Q: The target is an ESX-1 secretion-associated protein from Amycolatopsis, with this sequence: MTYKIDGDLDAIMRQSQMISDTVTSLQGVSQRVTGAVVEGVSASSGRWADRLGEVEGNRHGAVTGRVAPAYQEGADGLRAGHATYSEADALAASEGAKADFGIAAQL

The starting minibinder is: SKSARKAFKKLFKDSNTALILLLPKLINISEDDDDDDDTDVKVRLKLGGPNSIARKLMDELKKDEEEVLKDLDEEDEEEEKKKEDDDDDDDDDQ

Predicted structure:
Amino acid sequence: MTYKIDGDLDAIMRQSQMISDTVTSLQGVSQRVTGAVVEGVSASSGRWADRLGEVEGNRHGAVTGRVAPAYQEGADGLRAGHATYSEADALAASEGAKADFGIAAQL
Amino acid sequence: SKSARKAFKKLFKDSNTALILLLPKLINISEDDDDDDDTDVKVRLKLGGPNSIARKLMDELKKDEEEVLKDLDEEDEEEEKKKEDDDDDDDDDQ
């Protein structure tokens, strides 16, 4: 488990970044689509236009209010776990150095 | 109009396709082959597995698409029926 921090840290940070990038893409698609739907609904009339506007509002809300925040929180959690792991690794290395000193004195 | 509804059908189908292609990417990245059981259980329940938020949204999007396309087709049919009847449904009982 104890090995070069740079390699392990890079993998975790890349996974976090991949999630964030995908979330950004998802939100961008949703925003562009919502804008187009709202514009078209505003230029239209009738119950079908009202229903389409409501369905799109629900879709946009699900993407930006439920899914995107949940996955961004996951990405943030990967970063937080990564920081805790790096601190624990540094502490373990320090304790190992103390143990080696004691062994040498015994011999 | 029928032309507007045709444009909306295409827009909604294409946007759903784009969203449905992106959602599995989130699931796959979040499930990841690197299974870490020390990960926050709340995060795993939200992001991966059969109850993930992204998987649930994919199901909702497919259902909503079918309903939207049906509603738009029904509106087109009602509009065509009015033109064919050439009926001013002028309430003779006015």

A: All the structures and outcomes that follow are computed predictions, not measurements.

Q: How does a candidate with the binder swaps S1->P, L22->F and S30->D fare?

A: It comes out far behind the start in the prediction. Binder L22 originally packs against target S25 and L26, while S1 and S30 only graze the target. The candidate has no reliable pose, so its contacts cannot single out a cause.

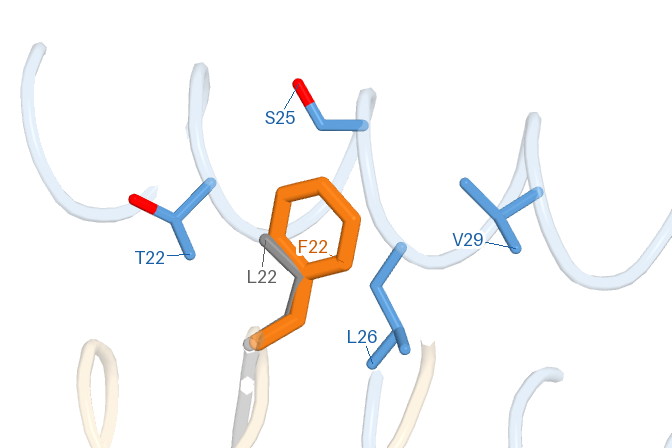
L22->F near target S25 and L26, with the old side chain gray, the new one orange and target residues blue. Only one of the repeated predictions is pictured each time, with dashes for its possible hydrogen bonds; a bond that most other predictions lack is treated as absent in the text.

Q: What about L11->Y, A54->V and L61->V?

A: Predicted binding is greatly reduced. In the start, L11 rests on target A36 and V37, A54 on target Y71, and L61 on target R59. Larger or beta-branched side chains may fit these helical sites poorly, but without a dependable pose that is a guess.

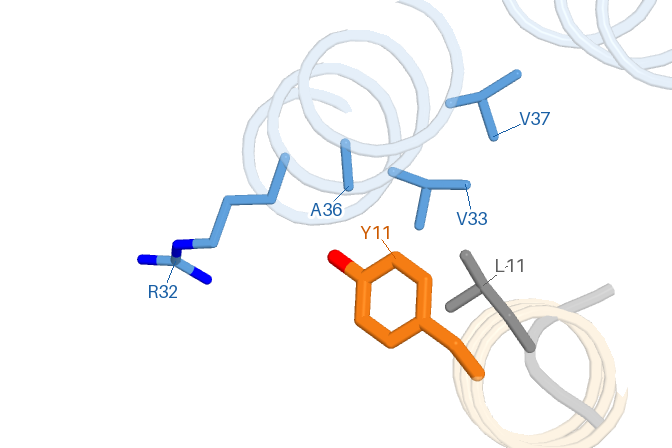
L11->Y beside target V33, A36 and V37.

Q: And R5->G, K25->L and L47->I?

A: This candidate is predicted to bind much worse, and its placement is uncertain. Glycine removes the side chain that lies on target W48, and isoleucine reshapes the one against target A70 and Y71. K25 only brushes target T22. The effects cannot be separated.

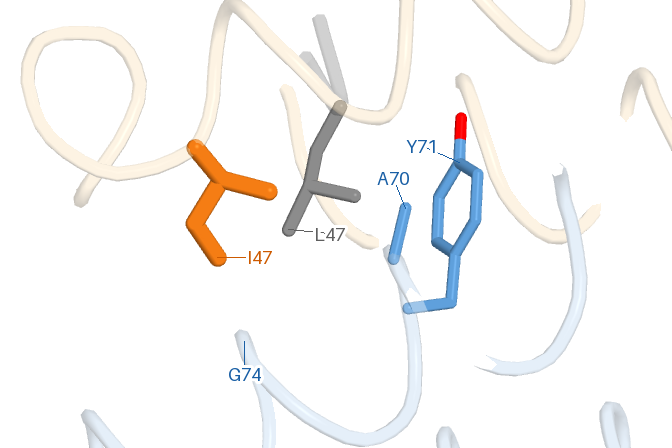
L47->I laid onto the earlier pose, with target A70, Y71 and G74.

Q: What happens with L22->V, D64->E and E75->A?

A: Predicted affinity decreases. The shorter valine keeps target L26 but loses S25. E64 hardly reaches target V55, where D64 packs, and A75 gives up most of E75's contact with target W48. Each swap thins the interface, so any could contribute.

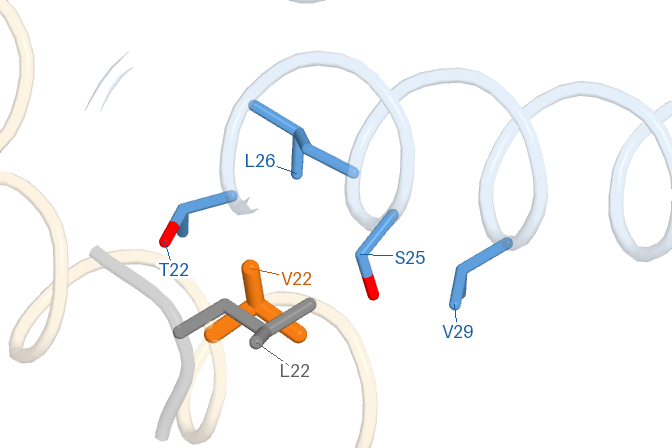
L22->V with target T22, S25, L26 and V29.

Q: What does F12->N do alone?

A: It underperforms badly in silico, leaving no trustworthy pose. The binder's phenylalanine covers target L52, V55 and R59. A small, polar asparagine probably cannot replace that broad hydrophobic surface.

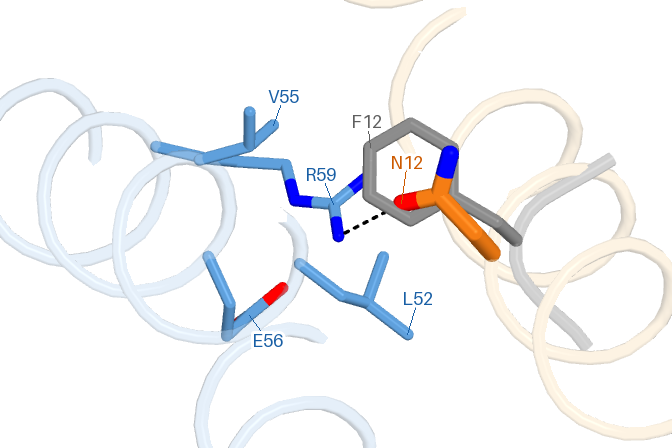
F12->N facing target L52, V55, E56 and R59.

Q: And L61->A?

A: Predicted affinity falls sharply. Leucine packs against target R59, whereas alanine makes no lasting contact, and binder L23 also loses its contact with target L26. Arginine has a long hydrocarbon stem, which the leucine plausibly shields.

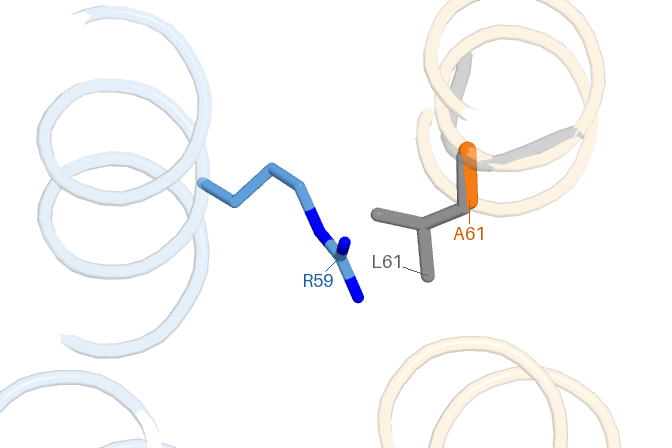
L61->A next to target R59.

Q: How do L26->S, D32->N and E60->D turn out?

A: They come out far behind in the prediction, with no convincing pose. Binder L26 sits among target I19, T22, V23 and Y71, a largely hydrophobic patch that serine seems ill suited to fill. However, D32's packing on target Q15 and E60's salt bridge to target R66 may also suffer.

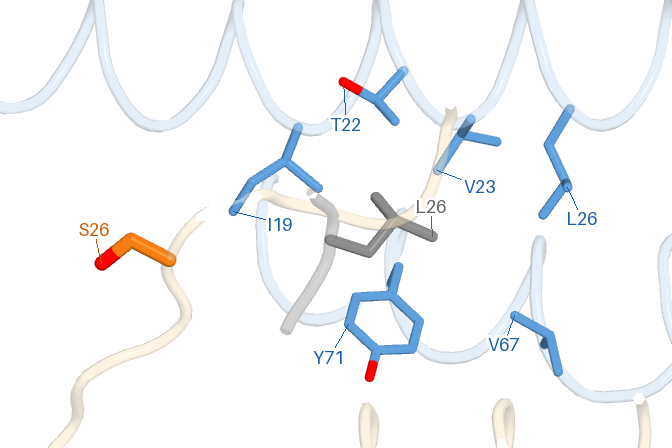
L26->S laid onto the earlier pose, among target I19, T22, V23 and Y71.

Q: What about L22->V by itself?

A: It is predicted to bind worse. Valine again holds target L26 but not S25, and binder F12 slips off target L52. This swap is enough for a predicted loss, perhaps because the site needs leucine's reach.

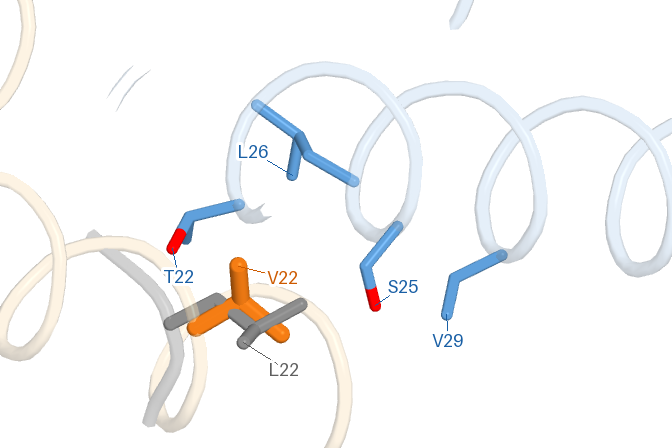
L22->V alone, near target S25 and L26.

Q: What comes of A4->M, S30->Y and D38->K?

A: Predicted binding is improved, making this the best design so far, and all three swaps carry forward. The new side chains make only glancing contacts: M4 with target G40, S44 and W48, Y30 with Q15 instead of I19 and Y71, and K38 with D8. Binder L11 shifts from target A36 toward V33. None of this clearly explains the gain.

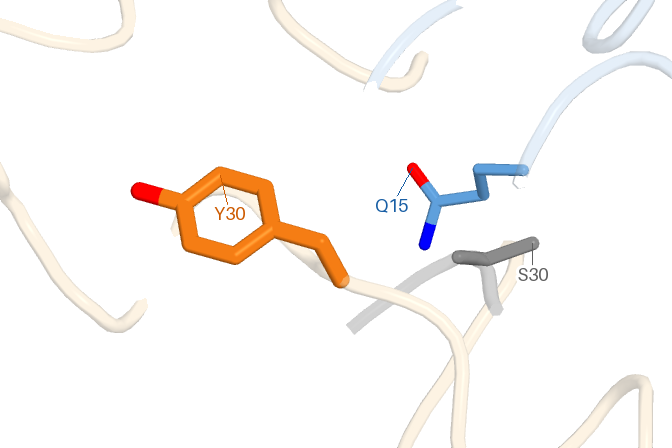
S30->Y near target Q15, with the old binder laid onto the new pose.

Q: Building on that, what does D71->I do?

A: It outperforms the best design so far in silico and replaces it. The aspartate in the binder's second helix forms a salt bridge with target R51, while isoleucine packs against target W48, R51 and L52. Covering that hydrophobic surface appears to be worth more than the charge pair. Elsewhere, binder L11 and F12 gain packing around target V37, while F12 loses V55 and binder L47 loses target A70 and Y71.

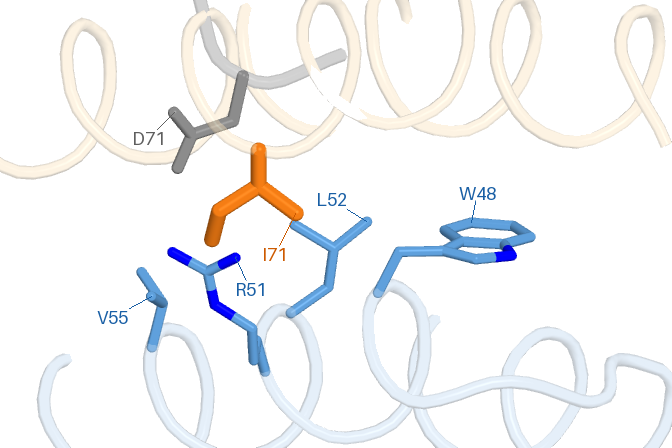
D71->I with target W48, R51, L52 and V55.

Q: And E74->A?

A: Predicted binding is essentially unchanged, so the swap is not kept. Alanine loses E74's salt bridge to target R51, but binder E67 forms one instead, which may compensate.

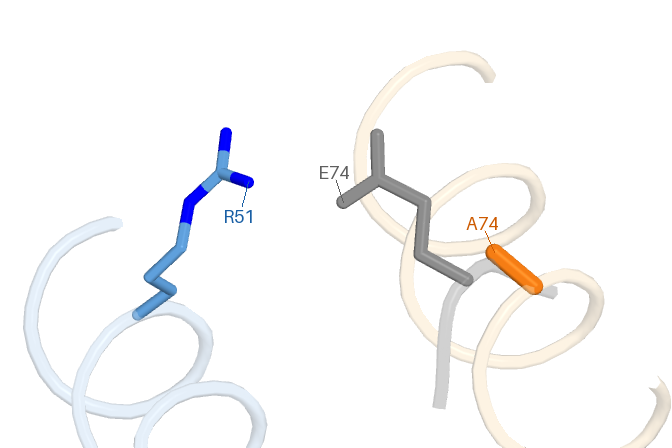
E74->A beside target R51.

Q: How does the candidate with V43->Y, L47->F and N51->R do?

A: It comes out ahead in the prediction and becomes the best design so far. Just before the swaps, neither V43 nor L47 touches the target consistently. Now Y43 packs on target Q15 and L78, and F47 on target I19, Y71, G74 and L78. Binder position 51 still hydrogen bonds to target Y71, now through a backbone contact. The rings plausibly bridge gaps that smaller side chains leave open, though no swap is tested alone.

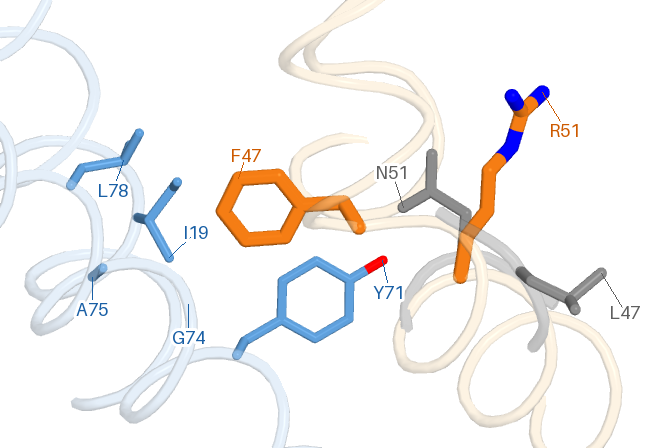
L47->F and N51->R near target I19, Y71, G74 and L78, with the old binder laid onto the new pose.

Q: What about F12->L, Y30->T and D37->G?

A: Predicted binding is much reduced. F12 spans target V37, L52, E56 and R59, whereas leucine only skims R59. T30 gains packing on target I19 and Y71, and binder position 37 stays off the interface. The lost ring is a likely contributor, although glycine could also loosen the second helix.

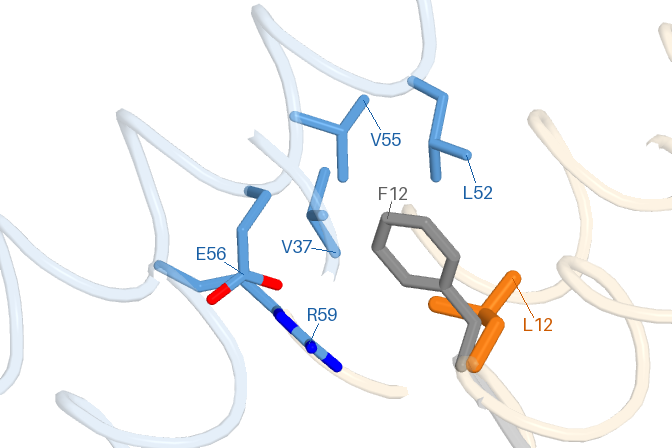
F12->L facing target V37, L52, E56 and R59.

Q: And L22->T, K46->L and A54->D?

A: This candidate underperforms heavily in silico and has no credible pose. Threonine shortens the side chain on target S25 and L26, leucine replaces the lysine lying on target L78, and aspartate puts a charge against target Y71. The first and third seem unfavorable chemically, but the cause is unresolved.

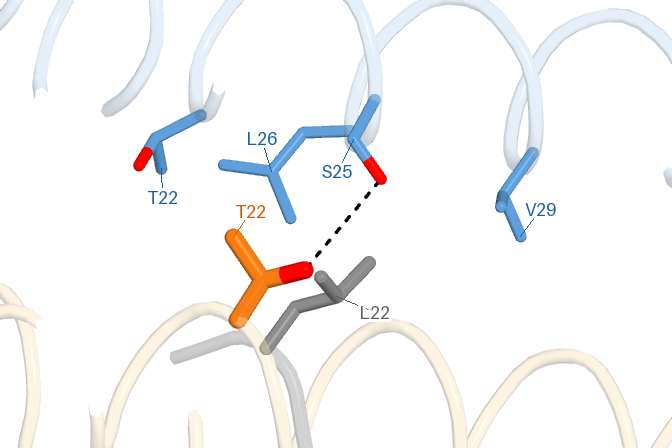
L22->T near target S25, L26 and V29.

Q: What do P50->A, K63->R and L72->I give?

A: They come out about level in the prediction and are not carried forward. A50 keeps proline's packing on target A70 and Y71, and binder position 63 has no regular contact either way. I72 retains target L52 but loses W48. Binder F8 also sheds contacts, while M4 and F12 gain some, perhaps balancing out.

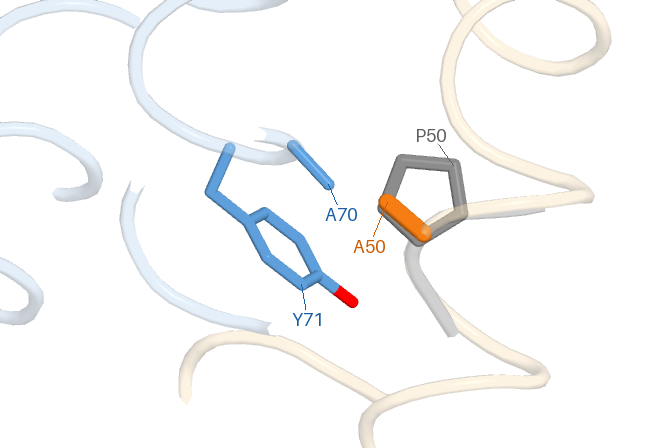
P50->A beside target A70 and Y71.

Q: How about F8->M, A18->E and D91->E?

A: Predicted affinity holds roughly steady, and the best design so far stays. M8 keeps target G40 and L52 but loses V37, V41 and W48, and binder F12 loses contacts too. E18 packs on target V29, which alanine only grazes, and position 91 remains uninvolved. The contacts do not fully explain why the losses are tolerated.

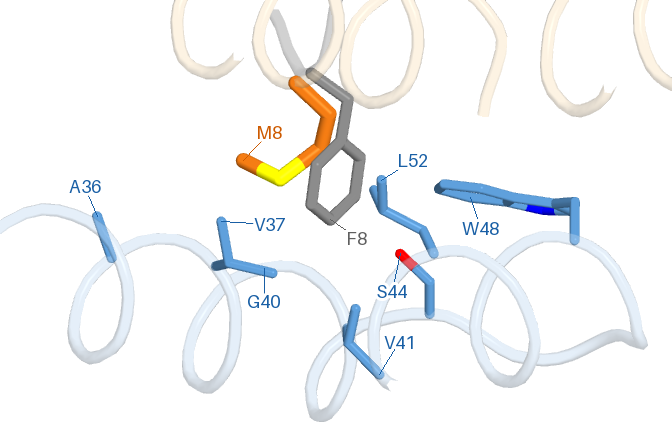
F8->M among target V37, G40, V41, W48 and L52.

Q: What happens with F12->L, I20->A and I53->K?

A: The candidate is predicted to bind worse. L12 again makes just faint contact with target R59. K53 keeps isoleucine's contact with target R66 but loses V67, and brings a positive charge near that arginine. Binder position 20 has no persistent contact before or after. The result fits a need for the ring at 12, without isolating it.

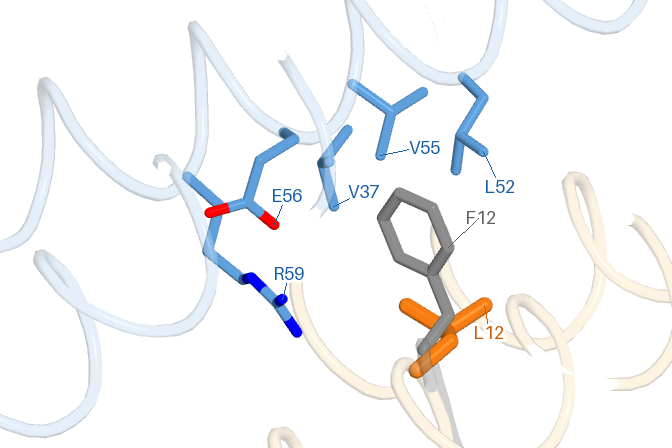
F12->L with target V37, L52, V55 and R59.

Q: And P50->A alone?

A: It makes no real difference in silico and is not kept. Alanine packs on target A70 and Y71 as proline does, although binder I29 loses target Q15. Either small side chain appears to suffice.

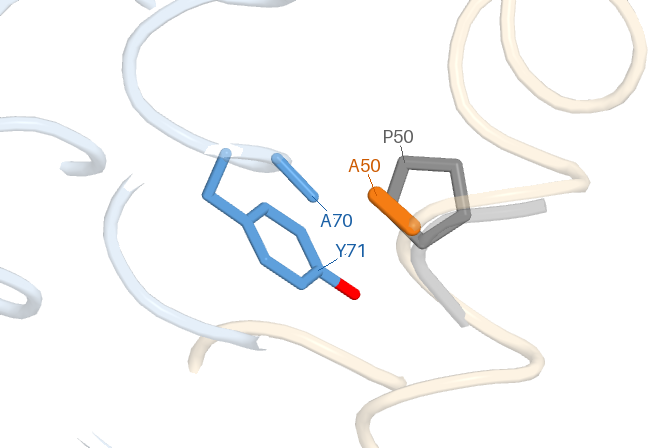
P50->A alone, against target A70 and Y71.

Q: Which design is best overall?

A: The one carrying A4->M, S30->Y, D38->K, V43->Y, L47->F, N51->R and D71->I. It has a confidently modelled interface and is predicted to bind far better than the start. Its sequence is: SKSMRKAFKKLFKDSNTALILLLPKLINIYEDDDDDDKTDVKYRLKFGGPRSIARKLMDELKKDEEEVLKILDEEDEEEEKKKEDDDDDDDDDQ

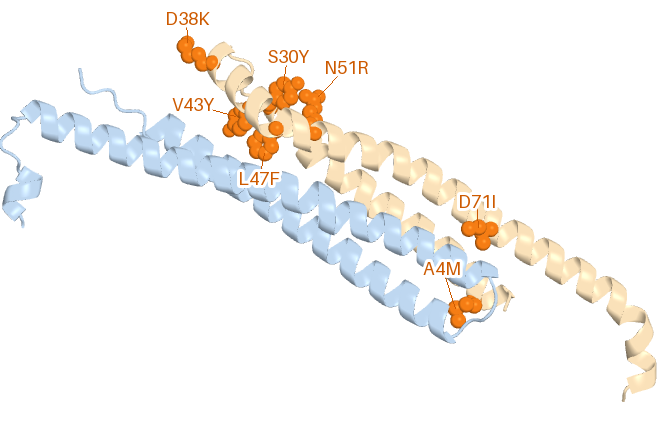
The final complex, with the target pale blue, the binder pale orange and side chains that differ from the start as orange spheres.

Q: What does this target want from a binder?

A: The predictions favor two helices laying mostly hydrophobic side chains along the target's helices. Single swaps support phenylalanine at binder position 12, over target L52 and R59, leucine at 22, against target S25 and L26, and leucine at 61, on target R59. They also favor isoleucine over aspartate at 71, covering target W48, R51 and L52.

Grouped swaps suggest aromatic rings at binder positions 43 and 47, near target L78, with hydrophobic L26 and small A54 against target Y71. Binder S15 and N16 hydrogen bond to target R59 in the model, but are untested. Binder positions 50 and 74 accept alanine, and 8 seems to tolerate methionine.

The main things to avoid, on these predictions, are shorter side chains at binder positions 12, 22 and 61, and probably polar or charged replacements at 26 and 54.